A phenylalanine between the two cysteines of a CxxC motif is the most distinctive residue of this site, on a protein-disulfide isomerase from Nitrospirota. The binder was a 92-residue helical miniprotein. All structures and binding effects described here were computed, not measured in a laboratory.

Target sequence: MRILLMLILAVSYFASGEPASGGQLFSPSPAFASGSCDTDCVKCHTISTEEVRNILAKIKAPDAKILKMQMSPARGLWEVSIDNKGQRGLFYVDFSKKYLISGSIIEVNAAINKTKERLDALNRDRRINRSLIPLKDALILGDKKAANKVIVFTDPDCPFCSKLHEEIKKVVEKRKDVAFYIKLFPLTKLHPDAYWKSKSIICEKSLKLLEDNFEKKPIPKPSCETGVIDRNIKLAGSLGISGTPTSIMPDGSVLTGSLPADKFIELIDSAKKKGAKK

Starting binder, the first working design: SEKEERIRKIAKIYAYEFLNIPPTPQSHQNFFASLLDFLTENFTKEQAEIFSDYFKEFVRSSSSLNLPQEEKDELLEDFEYIVKKRYEYKNQ

The two are predicted to dock like this:
Amino acid sequence: MRILLMLILAVSYFASGEPASGGQLFSPSPAFASGSCDTDCVKCHTISTEEVRNILAKIKAPDAKILKMQMSPARGLWEVSIDNKGQRGLFYVDFSKKYLISGSIIEVNAAINKTKERLDALNRDRRINRSLIPLKDALILGDKKAANKVIVFTDPDCPFCSKLHEEIKKVVEKRKDVAFYIKLFPLTKLHPDAYWKSKSIICEKSLKLLEDNFEKKPIPKPSCETGVIDRNIKLAGSLGISGTPTSIMPDGSVLTGSLPADKFIELIDSAKKKGAKK
Amino acid sequence: SEKEERIRKIAKIYAYEFLNIPPTPQSHQNFFASLLDFLTENFTKEQAEIFSDYFKEFVRSSSSLNLPQEEKDELLEDFEYIVKKRYEYKNQ
């Protein structure tokens, strides 16, 4: 039951579209039977924000913001992107508007998850005001004088954070104009030891302790009392950051997850060239 | 047993849901957080272990273009650790 609320789209148990009443729509359009609709579905099929609002209300997300509505990669489906209290997601609605579909569309030939691509792009369109993020207590990887500062929210027990850390070390080796400011953000609901580990690491302000922990080496108990970790958790929540790793680029754009170093560099350079990125 | 068969059916539903969410760290982390709440509210430690064994079996045995086997193994390893830790903390 609660698992369906992780993706509001999984609460489709009672979501069904209302068929139009018959008499007012007395002539089925030839477009429903015409081959002309087969090549340009927008000519014969539409979906309105009001119709999507009705669907959202029925699946218990009436306050979600509609970010975008467009054709899905698969014919016969509309793609609806939403922001629900800072969490961005998408779902599909069939052209009859009777069914909501939660899941992934995978391009068969290339084995590419198109849904993931769209969700990643949707998250990159977010902008976070970087002036709201104190950097004084961050762990610094690279030169603090670097022109390009990337902020990374990291959980010391998150495997994806460990993978990203290996890649961003390669980035600073290749690019002396890039530095990473690491804000420890333990996902205490998932990783109960991450909180005390984060305190230990920040008490020493030690990248080495963070790296030791990523390598599964023991680290000491916290050597001080500090409010930094509690403030980081509260800060992440206020910014709509709900997962790790989360990177905030120099232009405030948001990346989630790990990327190879070369791809990360491409995105840093694209962030500096506003409007040049597709 | 009837109790184990019920657990197996529930694990199959959750495995299906897991394989159909977008394969992003945030989606997986949100899924596991919600699943942990469900387990601790409804299952004893022993029942959660039975659930976890079936959940892993169903995830591993599914063909998925979404998640290469290596990524499945990493996620399931993390899930197993997370469940173990949640039940250790529940008894405190």

## Step 1: N30S

With N30S, in binder helix 2, predicted affinity fell sharply. The asparagine had only grazed target Q87 and S242, yet the serine variant could not be placed on the target with confidence. Such light contacts did not explain the loss, and N30 was retained.

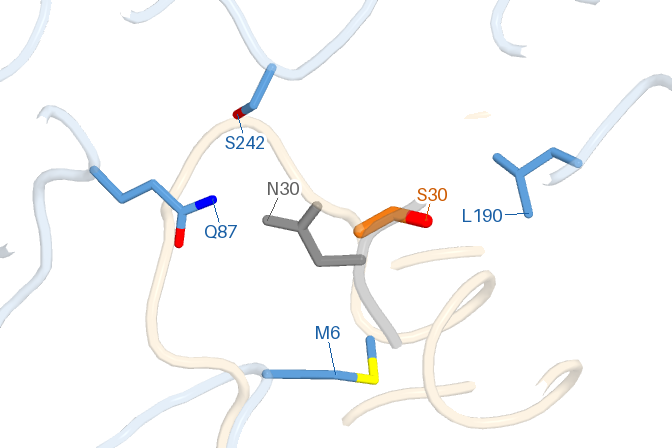
N30S overlaid on the earlier pose near target Q87 and S242, with the old side chain gray, the new one orange and target residues blue. Here and below, any dashes link polar atoms that lie close in one sampled model; the discussion ignores those that don't recur across predictions.

## Step 2: N20P

N20P, in helix 1, weakened the modelled interaction and was dropped. N20 had brushed target G103 and S104, while proline made no lasting contact. The binder shifted, and its P22, P23 and L65 lost their packing against target L119, K116 and I106, respectively. Proline restricts the backbone and may have displaced the following loop.

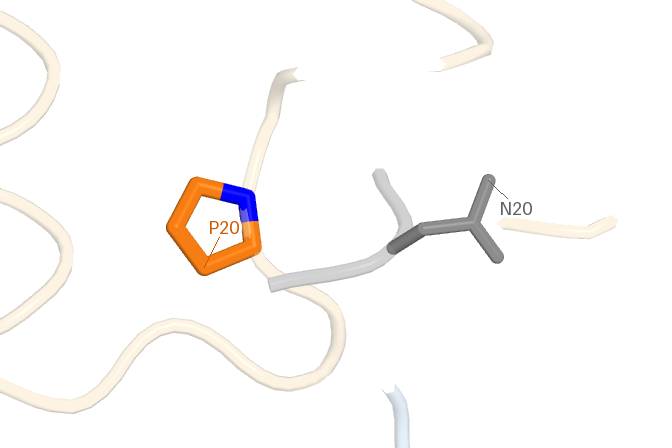
N20P, with the old binder overlaid on the new pose.

## Step 3: Y89I

Predicted binding was essentially unchanged by Y89I, in helix 4. Tyrosine had rested on target P192 and hydrogen-bonded to D193. Isoleucine kept only the P192 contact, in a shifted pose, suggesting that the hydrogen bond added little. Y89 stayed.

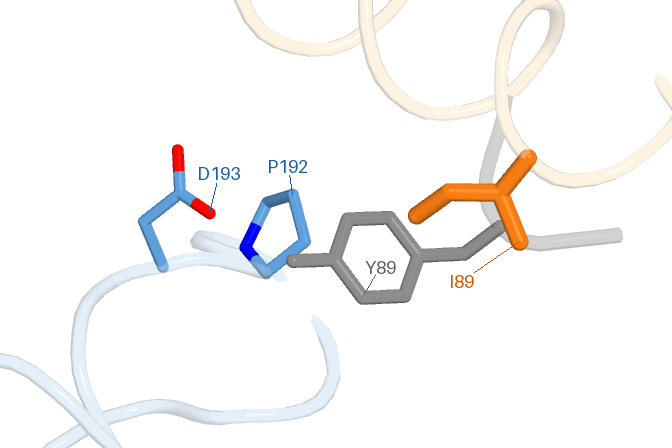
Y89I beside target P192 and D193.

## Step 4: N30L

N30L performed about as well as the working design in silico and was not adopted. Leucine traded the faint contacts with target Q87 and S242 for packing against target L5, so this position apparently did not need a polar side chain.

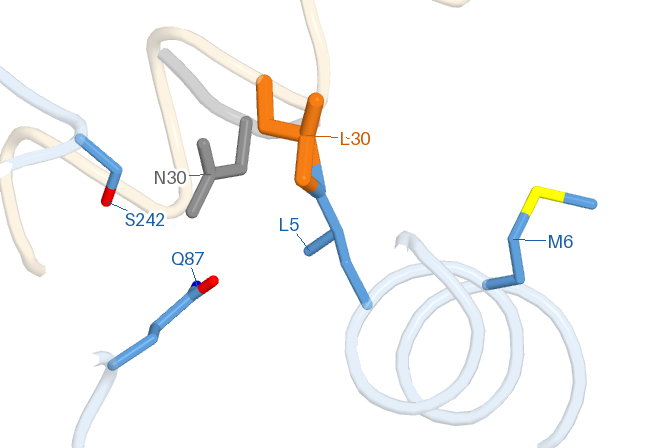
N30L with target L5, M6, Q87 and S242.

## Step 5: D78Y

Predicted affinity rose greatly with D78Y, in helix 4. Aspartate had packed only against target P159. Tyrosine kept that contact, extended to F160 and H191, and hydrogen-bonded to H191. An aromatic ring with a polar tip probably suited this cluster of rings better than a short, charged side chain. The pose shifted, and binder I82 lost its packing against target L190 and H191. D78Y entered the working design.

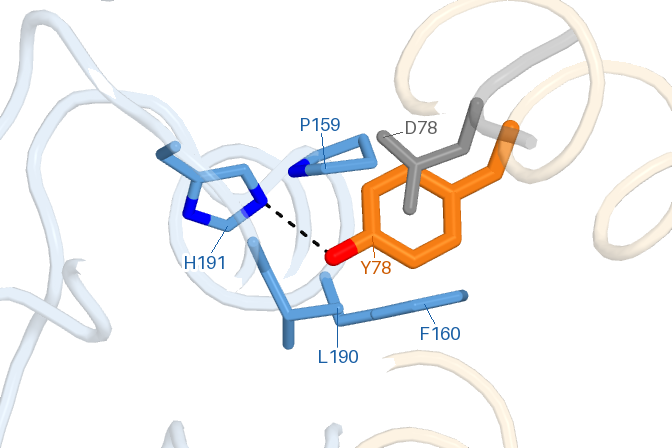
D78Y with target P159, F160, L190 and H191.

## Step 6: Q29S

Q29S, in helix 2, made the modelled interaction much weaker and was rejected. Glutamine had lain against target L187 and L190 and hydrogen-bonded to the backbone of T244, whereas serine only skimmed L190. As the binder moved, its Q26 met target Q87, but A33 and L36 left target L190 and N30 lost a hydrogen bond to target S242. Serine was probably too short to provide either the packing or the backbone bond.

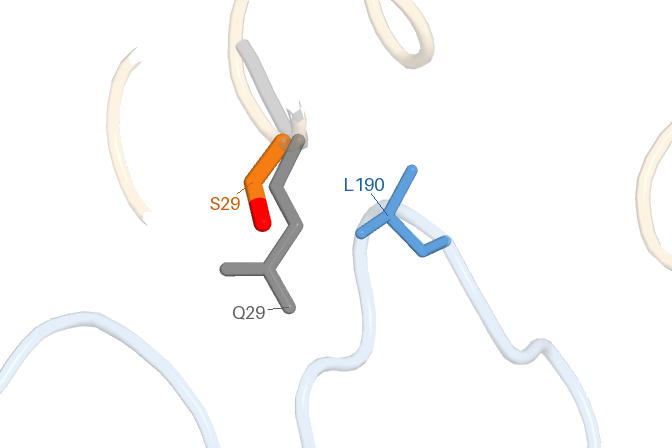
Q29S near target L190, with the old binder overlaid on the new pose.

## Step 7: N30K

N30K left predicted affinity about level and was not kept. In the working design, N30 hydrogen-bonded to target S242, while lysine found no steady partner. That bond therefore seemed dispensable, and its loss was an unlikely explanation for the serine result.

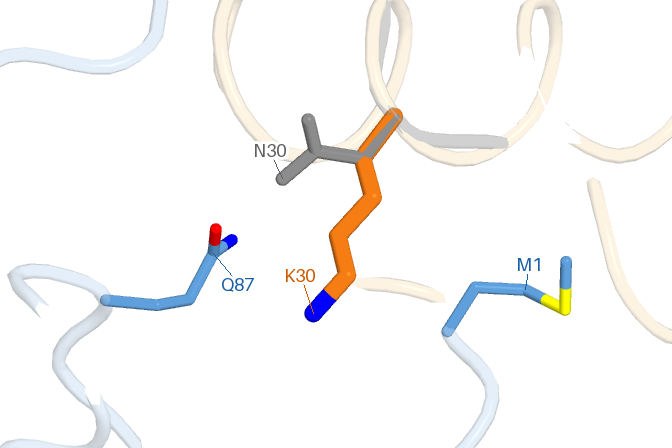
N30K near target M1 and Q87, with the old binder overlaid on the new pose.

## Step 8: I82L

I82L, in helix 4, made little difference to predicted binding. Isoleucine now only grazed target L190 and H191, and leucine packed against L190. In the shifted pose, binder P25 and Q29 reached target F160, and Q29 gained a hydrogen bond to T244. However, binder A33 lost target K189 and L190, and binder L36 also lost L190. These changes may have cancelled out, and I82 remained.

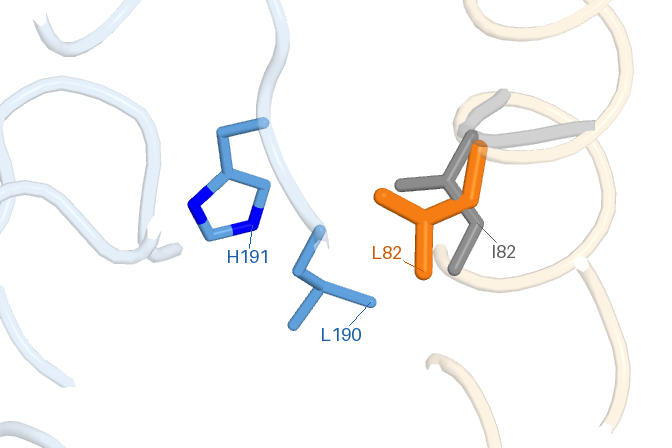
I82L beside target L190 and H191, with the old binder overlaid on the new pose.

## Step 9: T24I

T24I, in the loop before helix 2, underperformed in silico and was discarded. Threonine had no steady target contact. Isoleucine packed against target K116, and binder I21 met target Y13. The pose moved, however, separating binder P25, N30 and A33 from target T256, S242 and K189, respectively. Threonine often caps the start of a helix, so removing it may have unsettled helix 2.

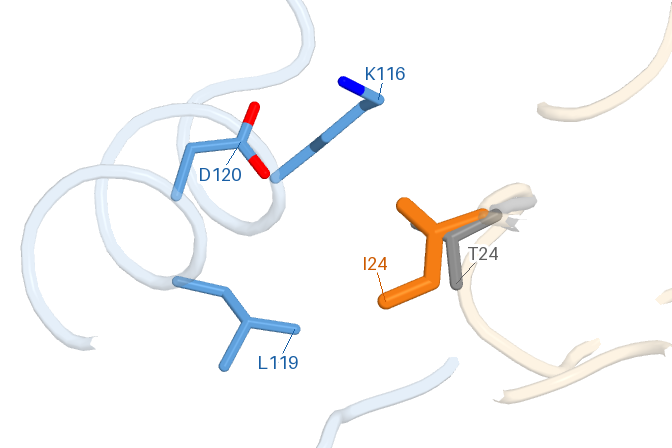
T24I near target K116, L119 and D120, with the old binder overlaid on the new pose.

## Step 10: S34N

The modelled interaction was about as strong with S34N, in helix 2. Neither side chain steadily touched the target. The pose shifted and the bond from binder N30 to target S242 disappeared, again at no evident cost. S34 was kept.

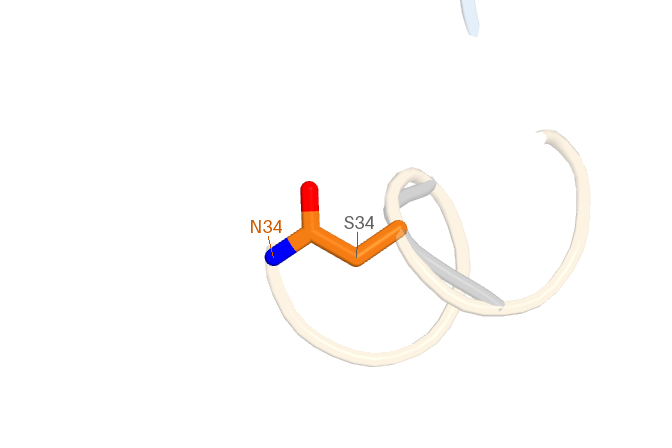
S34N, with the old binder overlaid on the new pose.

## Step 11: E49K

Reversing a charge in helix 3 with E49K left predicted binding much the same. Neither residue engaged the target, though binder A33 lost its packing against target K189. The replacement was not carried forward.

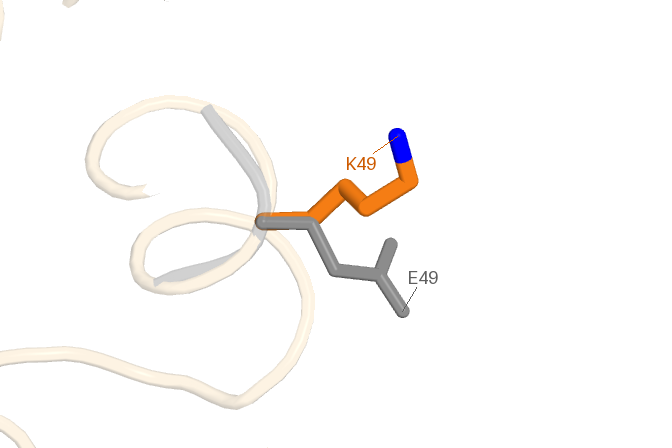
E49K, with the old binder overlaid on the new pose.

## Step 12: E17H

For E17H, in helix 1, predicted affinity held steady. Glutamate and histidine both lay against target L7, a contact that apparently did not depend on charge. The working design kept E17.

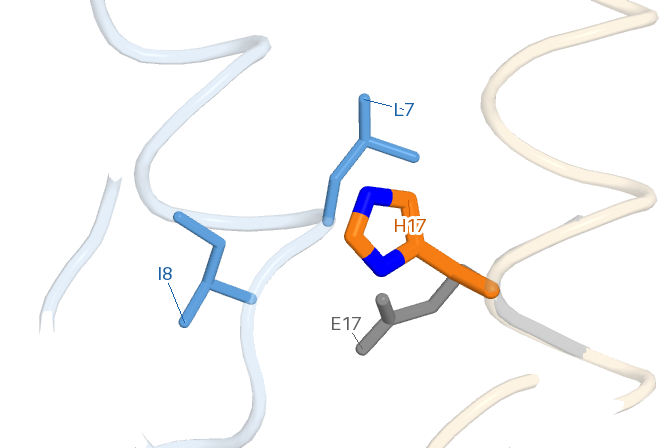
E17H near target L7 and I8, with the old binder overlaid on the new pose.

## Step 13: H28Y

H28Y, in helix 2, improved predicted binding and joined the working design. Histidine had made no steady contact, whereas tyrosine packed against target F160, probably helped by its larger, less polar ring. The pose adjusted: binder P25 moved from target T256 to F160, and binder Y78 gave up F160. Binder Q29 added a hydrogen bond to target T244, and N30 switched its bond from target S242 to Q87.

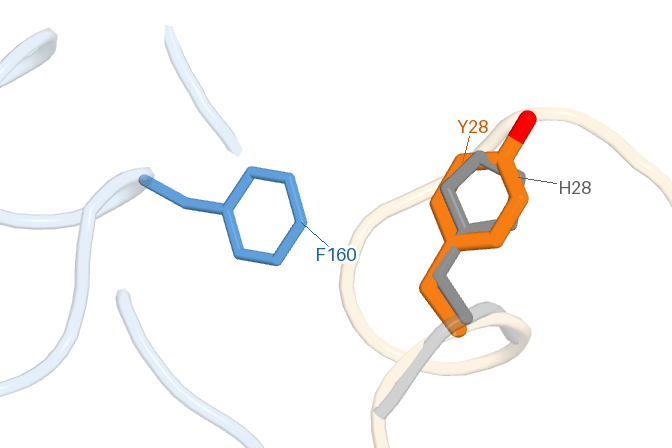
H28Y beside target F160, with the old binder overlaid on the new pose.

## Step 14: I10L

I10L, in helix 1, had no appreciable effect on predicted affinity and was not taken up. Neither isomer made a lasting contact with the target.

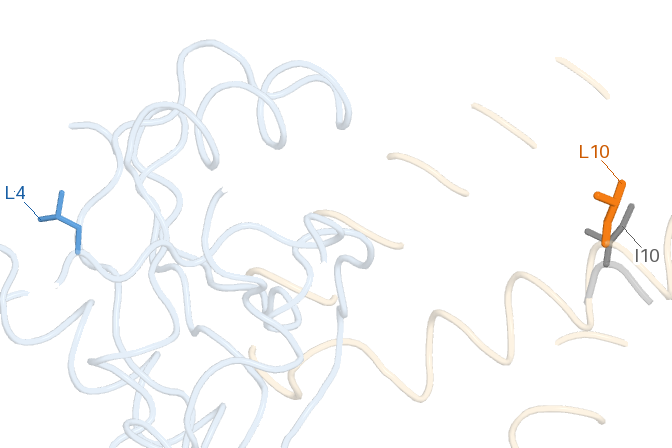
I10L near target L4.

## What the predictions favor

The best design carried H28Y+D78Y. It far outperformed the starting binder in silico, and its interface was predicted with confidence.

Final binder: SEKEERIRKIAKIYAYEFLNIPPTPQSYQNFFASLLDFLTENFTKEQAEIFSDYFKEFVRSSSSLNLPQEEKDELLEYFEYIVKKRYEYKNQ

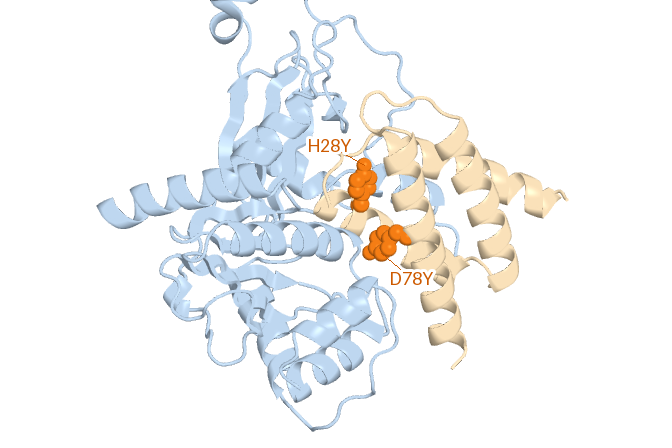
The final complex, with the target pale blue, the binder pale orange and the replaced side chains as orange spheres.

The predictions favored aromatic side chains around the CxxC motif: binder Y78 against target P159 and H191, with a hydrogen bond to the histidine, and binder Y28 against target F160. Binder position 29 appeared to need a long polar side chain, such as glutamine, to lie along target L187 and L190 and reach the T244 backbone.

Binder A33, L36 and I82 also covered target L190. Binder D37, E74 and K85 formed salt bridges with target K189, K163 and D193, respectively. Of these, only position 82 was varied, and it accepted leucine. At position 89, nonpolar contact with target P192 seemed sufficient.

The replacements to avoid, by these predictions, were serine at 29, proline at 20, isoleucine at 24 and, for unclear reasons, serine at 30, where leucine and lysine were tolerated. Those tried at 10, 17, 34 and 49 offered no predicted gain.